# Pairing a minibinder with a strand of a bacterial tail protein

An exposed β-strand poses an awkward chemical problem. A partner must meet its backbone hydrogen-bonding groups in register while also accommodating its side chains, which at this site were a mixture of hydrophobic, polar and charged. The target was a bacterial tail protein, possibly a single domain of it, and the binder had 65 residues. All structures and binding changes here were computed from predicted interfaces, and none was measured.

Target sequence: MITVGGNYTEYSTGEFAHNVAIVSNSVELATTPVIYNVTMTSADTEYSQALPANTKMFEFGCRETGFDVRYAFETGKVAASVLPYKTLPAGVIKTVDRLNLSSVTIYIACSTAGKIMEIEAWT

Starting binder: EEFTEEMREFAEREMREEFYRMYGEEPEYDYYYYNYPRYVEIRFRVYYRGEEYYYPTYFRFLLYQ

Predicted starting complex, target first:
Amino acid sequence: MITVGGNYTEYSTGEFAHNVAIVSNSVELATTPVIYNVTMTSADTEYSQALPANTKMFEFGCRETGFDVRYAFETGKVAASVLPYKTLPAGVIKTVDRLNLSSVTIYIACSTAGKIMEIEAWT
Amino acid sequence: EEFTEEMREFAEREMREEFYRMYGEEPEYDYYYYNYPRYVEIRFRVYYRGEEYYYPTYFRFLLYQ
């Protein structure tokens, strides 16, 4: 396998050209998925999941339909509904791509006990 | 048909808030969406400083009967 960094595209084996019109994601493409299932066992209680370093893309949403979930990227917000936090509406999955995370933790809560947040991250 | 105004308004609001936080200005953008059997996926194309790029945040709305 040939690995190329920067704005290059391989156009034949071992031959490379600069990509000037396309963002070069070939070197930084994610290769490794991980899935977290975070059970929000108690209502209005903060649960958390650290995302891996170098996460390039992640997505999250509640497995069970019909339930809004609260999320934030700092502790102390989602359990007591203290701003800043965001609400992911029932039946919505949010995906964020083209990242390079260093140390990020998502904090979550639901007003109904026993719901599961599904989180998928790629490095 | 499956794509609703409510879905679009939610996704646009989320994208615009994120963009403003990062760049300090309102985005110029287009949206586009895909209808799948079990969900609708909405994405954005953003225009910034003469360049067009695909916005990295997007949403899927699960469809239920």
């Amino acid at each position: 396998m040939i690995t190329v960094g920067g704005n290059y595209t391989e156009y034949s084996t071992g031959e490379f050209a600069h990509n000037v019109a396309i963002v070069s994601n070939s070197v930084e493409l994610a290769t490794t998925p991980v899935i977290y299932n975070v059970t929000m066992t108690s209502a209005d209680t903060e649960y958390s999941q650290a995302l891996p370093a170098n996460t390039k893309m992640f997505e999250f949403g509640c497995r069970e339909t019909g339930f809004d979930v609260r999320y934030a990227f700092e502790t102390g917000k989602v359990a007591a509904s203290v701003l800043p936090y965001k609400t992911l509406p029932a039946g919505v999955i949010k995906t964020v791509d083209r990242l390079n995370l260093s140390s990020v933790t998502i904090y979550i809560a639901c007003s109904t006990a026993g719901k599961i947040m599904e989180i998928e991250a790629w490095t | 048909e499956e794509f609703t105004e409510e879905m679009r308004e939610f996704a646009e609001r989320e994208m615009r808030e994120e963009f403003y936080r990062m760049y300090g200005e309102e985005p110029e953008y287009d949206y586009y969406y895909y209808n799948y059997p079990r969900y609708v996926e909405i994405r954005f194309r953003v225009y910034y400083r003469g360049e067009e790029y695909y916005y990295p945040t997007y949403f899927r709305f699960l469809l239920y009967q």

In the starting model, the binder's fourth strand and the preceding loop ran along target Gly91 to Asp97, forming backbone hydrogen bonds through binder Pro56, Tyr58, Arg60 and Leu62. The binder's first helix contacted target Lys86, Pro89 and Lys94. Each mutant was built on, and compared with, the best design so far, called the incumbent. All changes were in the binder.

## p.Phe59Lys/p.Leu62Ile

Phe59 lay against target Val92 and Lys94, while Leu62 hydrogen-bonded to the backbone of target Gly91 and touched both it and Ile93. Predicted affinity fell sharply, and no reliable complex emerged. A lysine beside target Lys94 may have replaced hydrophobic contact with repulsion, although the isoleucine could also have contributed.

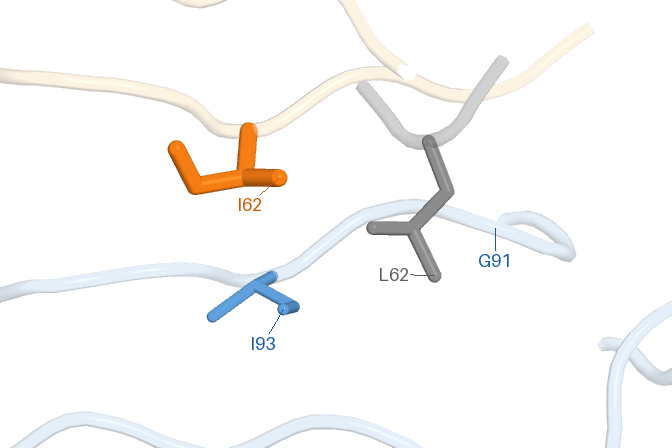
Binder p.Leu62Ile overlaid on the earlier pose near target Gly91 and Ile93, with the old side chain gray, the new one orange and target residues blue. Here and below, any dashes link polar atoms that lie close in one sampled model; a bond that most other predictions lack is treated as absent in the text.

## p.Tyr54Glu/p.Phe59Met/p.Arg60Leu/p.Leu62Val

Besides Phe59 and Leu62, this mutant replaced Tyr54, whose backbone hydrogen-bonded to target Arg98, and Arg60, which formed a salt bridge with target Glu59 and backbone-paired with target Ile93. It ranked far worse, with its placement uncertain. Leucine cannot form that salt bridge, one plausible cost among several.

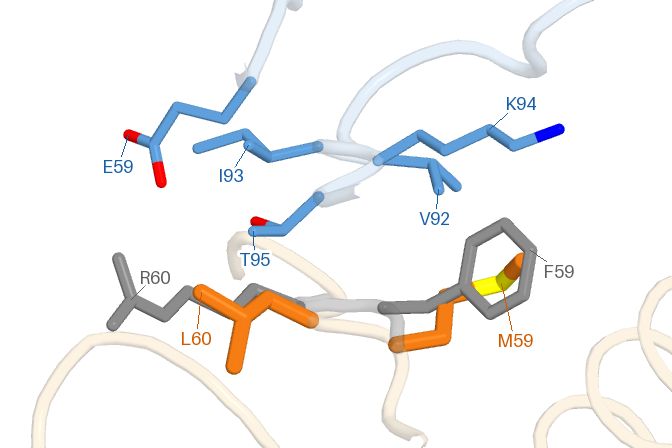
Binder p.Phe59Met/p.Arg60Leu overlaid on the earlier pose near target Glu59 and Val92 to Thr95.

## p.Leu62Val/p.Tyr64Leu

Leu62 covered target Gly91 and Ile93, whereas Tyr64 had no persistent target contact. The modelled interaction became much weaker and lacked a dependable pose. Valine, shorter and branched near the backbone, perhaps fitted poorly, but the two changes were not separated.

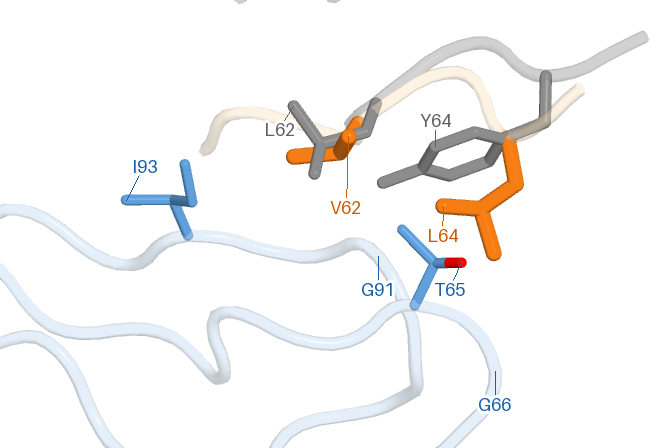
Binder p.Leu62Val/p.Tyr64Leu overlaid on the earlier pose near target Thr65, Gly66, Gly91 and Ile93.

## p.Arg21Gln/p.Glu52Tyr

Neither Arg21, in the first helix, nor Glu52, in the third strand, consistently touched the target. Predicted affinity increased, and this mutant became the incumbent. The binder shifted, but neither new residue made a steady contact, so direct interactions did not explain the gain. An effect on the binder's own fold was possible.

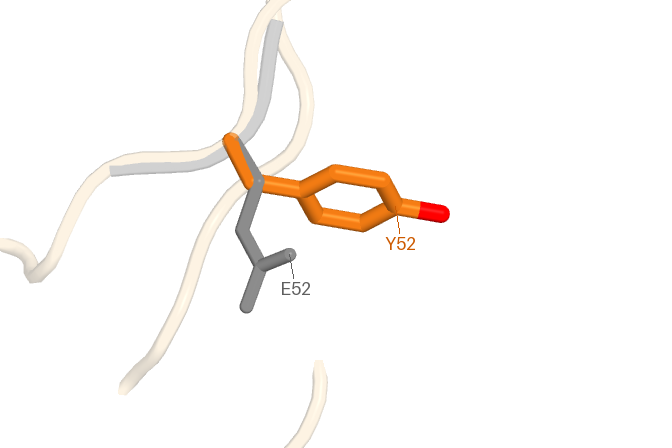
Binder p.Glu52Tyr, with the old binder overlaid on the new pose and no target residue close enough to draw.

## p.Tyr31His/p.Tyr54Arg

In the new incumbent, Tyr31 of the first strand rested on target Gly5. Tyr54 touched target Val20 and hydrogen-bonded through its backbone to target Arg98. The mutant was predicted to bind far more weakly. In its altered pose, His31 lost contact and Arg54 sat near target Arg98 without a salt-bridge partner. Lost packing and uncompensated like charge were both plausible causes.

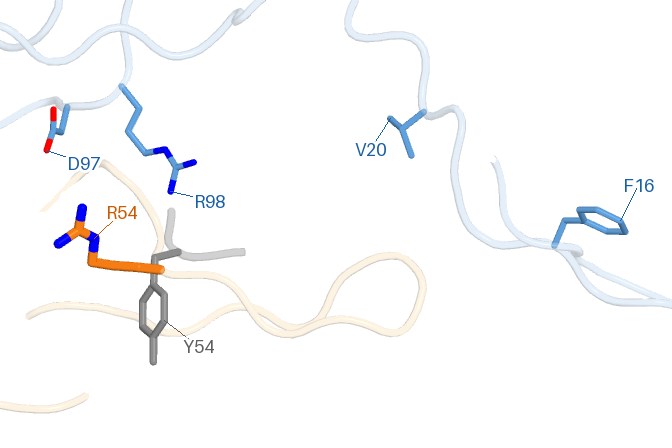
Binder p.Tyr54Arg with target Phe16, Val20, Asp97 and Arg98.

## p.Glu1Leu/p.Tyr58His

Glu1 had no lasting target contact, while Tyr58 backbone-paired with target Thr95 and leaned against it. Predicted affinity was lower. His58 kept both interactions, but the binder moved: Arg60 gained packing on target Ile93, and Pro56 lost its packing on target Asp97. The smaller ring may have supported the strand less well, though the contacts gave no clear answer.

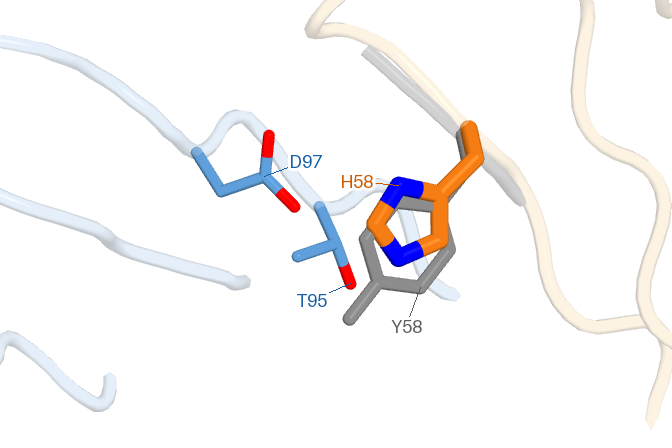
Binder p.Tyr58His with target Thr95 and Asp97.

## p.Thr4Ser/p.Arg8Lys/p.Phe10Tyr/p.Thr57Gly

Thr4 and Arg8 made no regular target contacts, Phe10 sat on target Pro89, and Thr57 touched target Lys94. This mutant ranked far worse and could not be placed reliably. Glycine may have loosened the pairing strand, or the added hydroxyl may have disturbed the fit against proline.

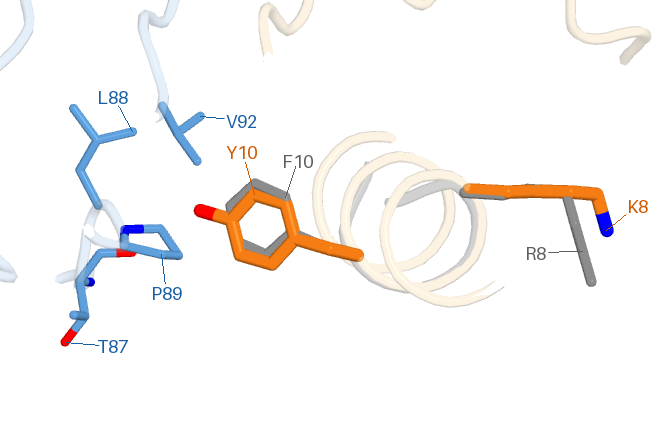
Binder p.Phe10Tyr/p.Arg8Lys overlaid on the earlier pose near target Thr87, Leu88, Pro89 and Val92.

## p.Glu14Ser/p.Tyr36Met/p.Tyr52Phe/p.Pro56Thr

Glu14 formed a salt bridge with target Lys86, and Pro56 both touched and backbone-paired with target Asp97. Tyr36 and Tyr52 had no steady partners on the target. Predicted affinity dropped steeply, leaving no trustworthy pose. Losing a charge pair and a rigid loop residue could each have mattered.

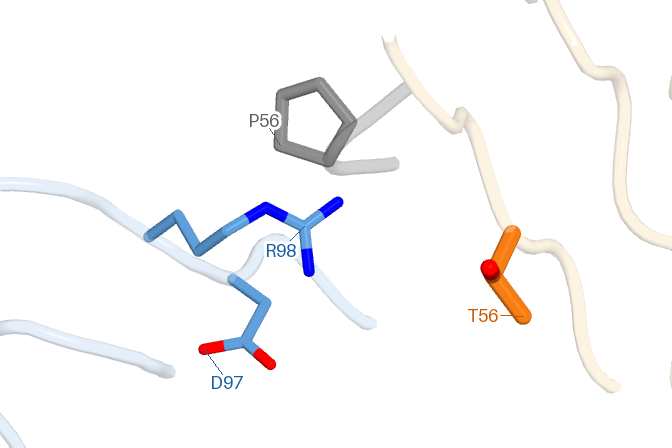
Binder p.Pro56Thr overlaid on the earlier pose near target Asp97 and Arg98.

## p.Glu1Lys/p.Leu62Ala

Glu1 lay outside the interface, and Leu62 reached target Gly91 and Ile93. The modelled interaction weakened. In a shifted pose, Ala62 retained the hydrogen bond and packing with target Gly91 but no longer reached Ile93. Reduced hydrophobic cover was a likely cost, although the charge reversal came with it.

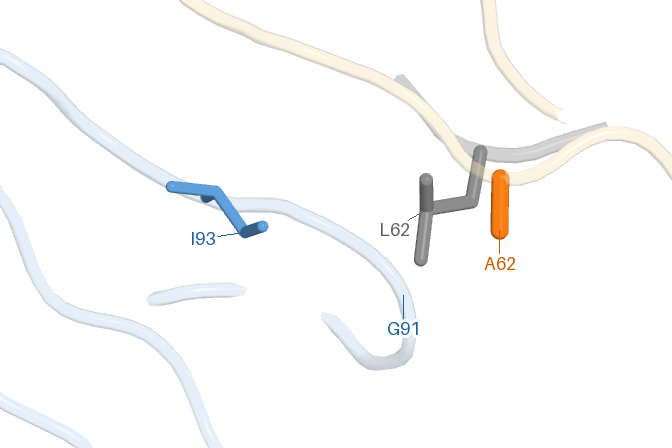
Binder p.Leu62Ala with target Gly91 and Ile93.

## p.Tyr58Ile/p.Leu62Met

Both original residues paired with the target backbone, Tyr58 at target Thr95 and Leu62 at target Gly91, and both added packing. Much weaker binding was predicted, with no convincing arrangement of the chains. The replacements were hydrophobic, which suggested that side-chain shape also mattered along this strand.

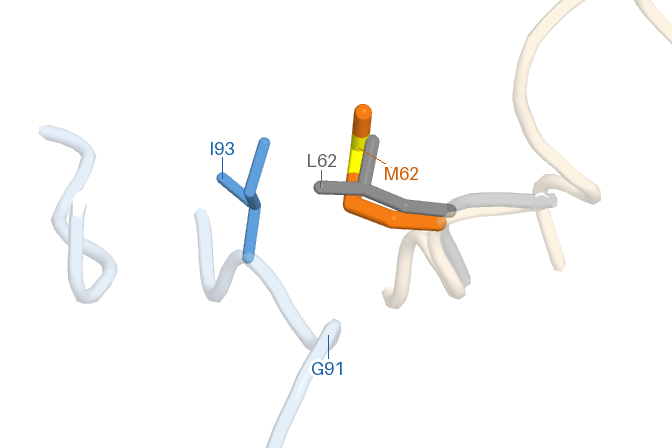
Binder p.Leu62Met overlaid on the earlier pose near target Gly91 and Ile93.

## p.Phe10Met/p.Glu14Tyr/p.Thr57Val/p.Phe59Arg

Phe10 contacted target Pro89, and Glu14 paired with target Lys86. Thr57 and Phe59 both touched target Lys94, with Phe59 also covering target Val92. Predicted affinity was far lower and the pose unresolved. Removing an acid and adding a base probably suited this lysine-bearing patch poorly.

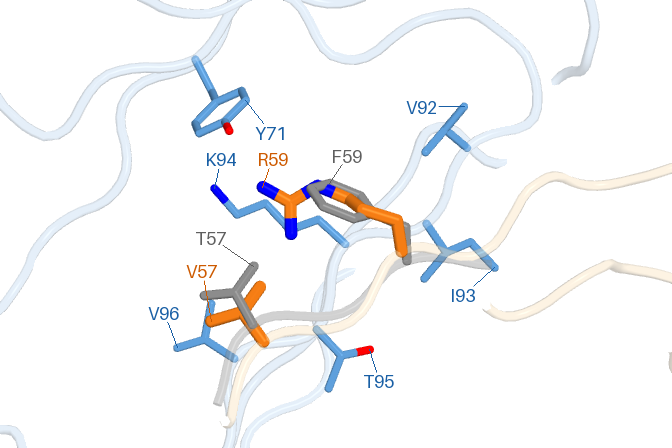
Binder p.Phe59Arg/p.Thr57Val overlaid on the earlier pose near target Tyr71 and Val92 to Val96.

## p.Tyr34Phe/p.Tyr52His/p.Leu62Tyr/p.Tyr64Phe

Tyr34 grazed target Tyr8 and Phe16, and Tyr52 had no stable contact. Leu62 met target Gly91 and Ile93, while Tyr64 by then rested on target Thr65. The mutant ranked far worse. The binder moved, and Tyr62 preserved leucine's contacts, but the other new residues held none. These small peripheral losses did not clearly account for so large a decline.

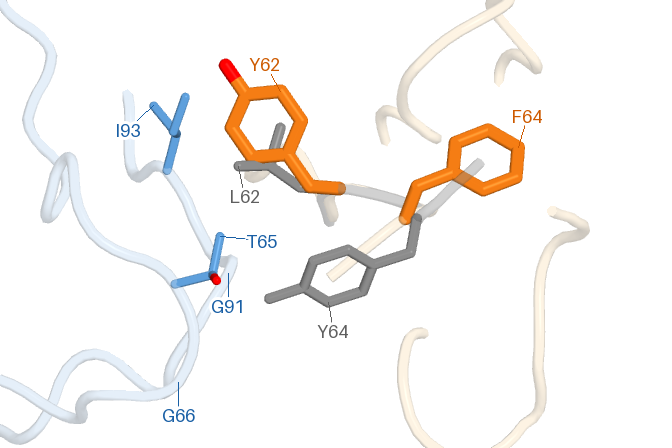
Binder p.Leu62Tyr/p.Tyr64Phe with target Thr65, Gly66, Gly91 and Ile93.

## p.Phe10Leu/p.Phe61Lys

Phe10 covered target Pro89, and Phe61 covered target Val92. Predicted affinity decreased greatly. Leu10 still touched target Pro89, while Lys61 left Val92 to contact target Gly91 and hydrogen-bond to the backbone of target Ala90. As the pose changed, binder Met7 reached target Val92, binder Glu14 gained a hydrogen bond to target Tyr71 and packing on Lys86, and binder Leu62 lost packing on target Gly91. The new contacts apparently could not replace two aromatic rings on a nonpolar patch.

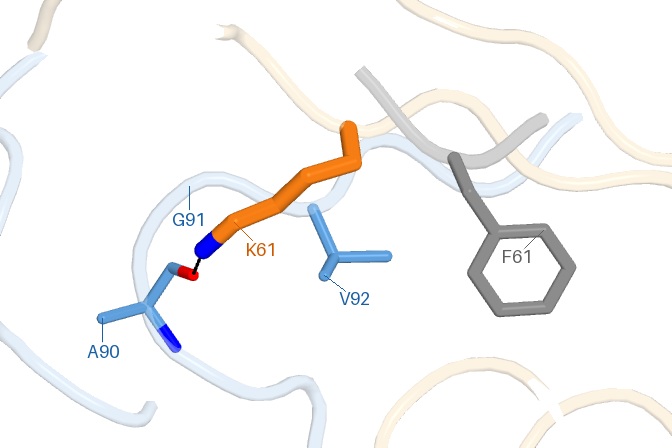
Binder p.Phe61Lys with target Ala90, Gly91 and Val92.

## p.Tyr33Glu/p.Tyr53Arg/p.Thr57Leu/p.Leu62Ile

Tyr33 and Tyr53 lacked steady target contacts. Thr57 lay against target Lys94, and Leu62 against target Gly91 and Ile93. The modelled interaction was far weaker, without a well-defined complex. Reshaping the pairing strand or putting charges into the binder's sheet could have been responsible.

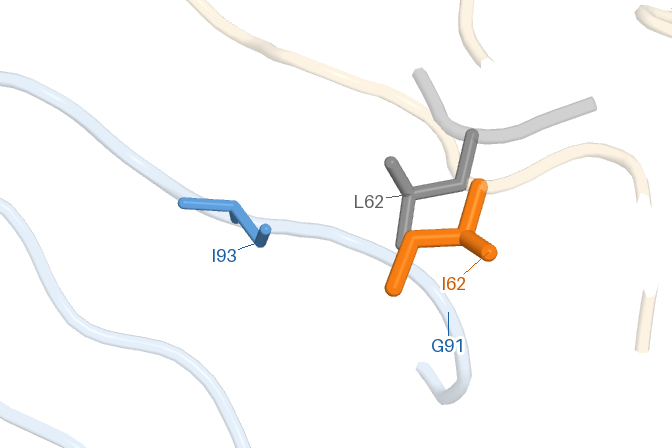
Binder p.Leu62Ile with target Gly91 and Ile93.

## p.Glu18Met/p.Tyr31Lys

Glu18 formed a salt bridge from the helix to target Lys94, and Tyr31 sat on target Gly5. This mutant was predicted to bind much more weakly, and its position was uncertain. Methionine could not maintain the charge pair, and lysine lacked a flat ring to lay against glycine, so either might have contributed.

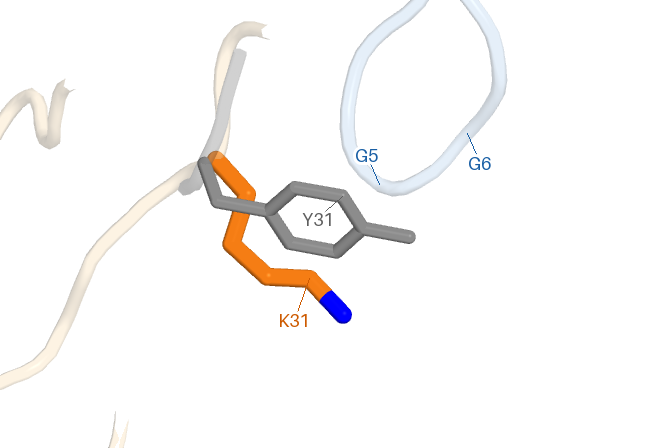
Binder p.Tyr31Lys overlaid on the earlier pose near target Gly5 and Gly6.

## p.Thr57Gly/p.Leu62Tyr

Thr57 touched target Lys94, while Leu62 held the strand's end at target Gly91 and Ile93. Predicted affinity fell heavily, and no credible pose remained. Tyrosine had kept the contacts at position 62 in an earlier mutant, so suspicion leaned toward glycine, a poor strand former, without proof.

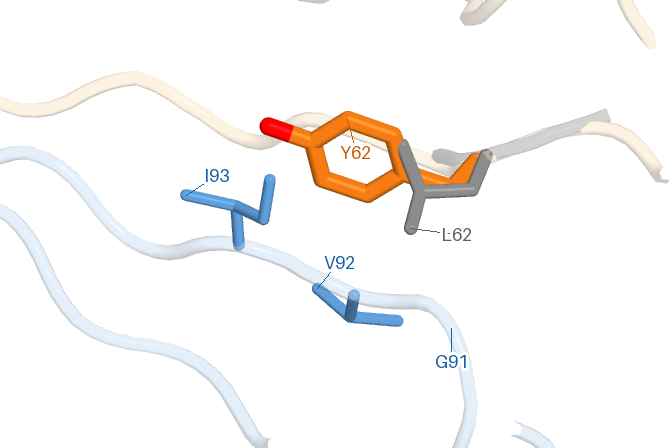
Binder p.Leu62Tyr overlaid on the earlier pose near target Gly91, Val92 and Ile93.

## p.Glu17Asp/p.Tyr31Leu/p.Tyr33Trp/p.Leu62Glu

Glu17 formed a salt bridge with target Lys86, Tyr31 touched target Gly5, Tyr33 had no consistent contact, and Leu62 covered target Gly91 and Ile93. The result ranked far worse, with no secure placement. Aspartate may have fallen short of the lysine, and glutamate was probably ill suited to a nonpolar surface.

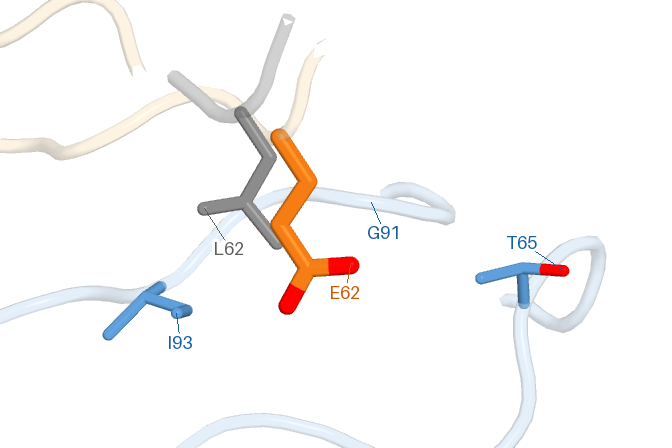
Binder p.Leu62Glu with target Thr65, Gly91 and Ile93.

## p.Glu2Arg/p.Glu5Arg/p.Tyr54Arg/p.Tyr55Phe

Glu2 and Glu5 had no sustained target contacts. Tyr54 touched target Val20, and the backbones of Tyr54 and Tyr55 both hydrogen-bonded to target Arg98. The mutant was predicted to bind more tightly and became the incumbent.

In the shifted pose, Arg54 formed a salt bridge with target Asp97, kept its backbone hydrogen bond to target Arg98 and packed against that residue despite their like charges. Arg2, Arg5 and Phe55 made no steady contacts, and Pro56 lost packing on target Asp97. The salt bridge plausibly helped. However, the same arginine had formed no such bridge in the far weaker prediction with p.Tyr31His, so its value seemed to depend on the accompanying changes and pose.

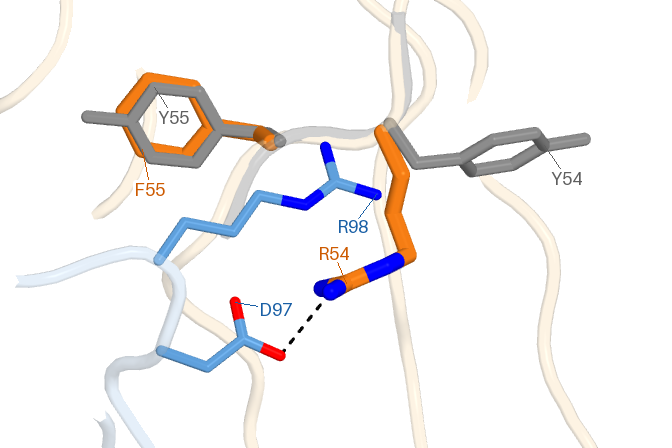
Binder p.Tyr54Arg/p.Tyr55Phe near target Asp97 and Arg98, with the old binder overlaid on the new pose.

## p.Glu14Gly/p.Tyr53Phe/p.Pro56Phe/p.Tyr64Gln

Glu14 paired with target Lys86, and Pro56 hydrogen-bonded to the backbone of target Asp97. Tyr53 and Tyr64 only brushed target Arg98 and Thr65, respectively. Predicted affinity was much lower, and no reliable pose was found. Glycine removed a salt bridge and may have destabilized the helix, while replacing proline may have loosened the loop.

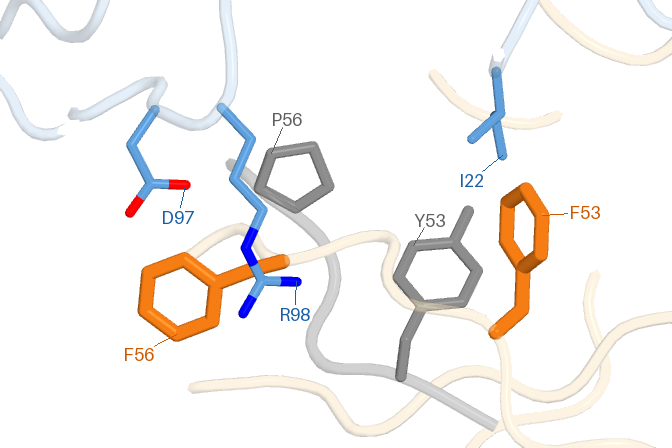
Binder p.Pro56Phe/p.Tyr53Phe overlaid on the earlier pose near target Ile22, Asp97 and Arg98.

## The resulting design and what the target favored

The best design combined p.Arg21Gln/p.Glu52Tyr with p.Glu2Arg/p.Glu5Arg/p.Tyr54Arg/p.Tyr55Phe. It ranked far better than the start, and its interface was predicted with confidence.

Final binder: ERFTREMREFAEREMREEFYQMYGEEPEYDYYYYNYPRYVEIRFRVYYRGEYYRFPTYFRFLLYQ

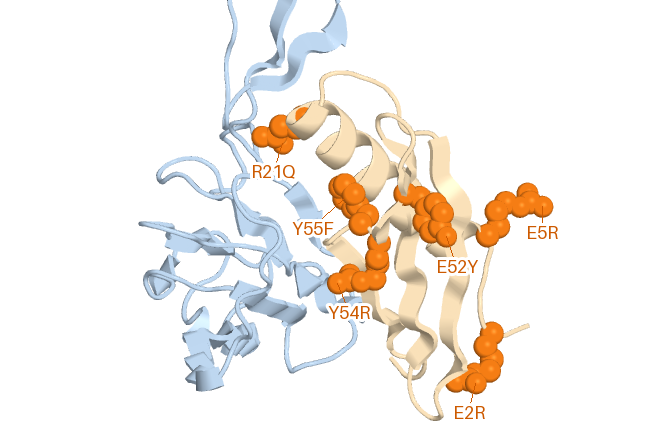
The whole final complex, with the target pale blue, the binder pale orange and side chains that differ from the start as orange spheres.

No change was tested alone, so preferences at individual positions remained inferences. The predictions favored preserving the backbone pairing of binder Pro56, Tyr58, Arg60 and Leu62 with target Asp97, Thr95, Ile93 and Gly91. Every mutant that altered binder positions 56 to 62 ranked worse, whereas both gains came from changes outside that stretch.

Among side chains, the predictions favored aromatic rings at binder positions 10, 59 and 61 over target Pro89 and Val92, along with threonine at 57, tyrosine at 58 and leucine at 62. They favored binder Glu14 and Glu17 opposite target Lys86, binder Glu18 opposite target Lys94, and binder Arg60 opposite target Glu59. Arginine at binder position 54 was favored in a setting where it reached target Asp97. The changes to avoid, on these predictions, were charges on the nonpolar contacts, glycine in the pairing strand, and loss of the helix's acids, Pro56 or the ring of Tyr31 on the binder.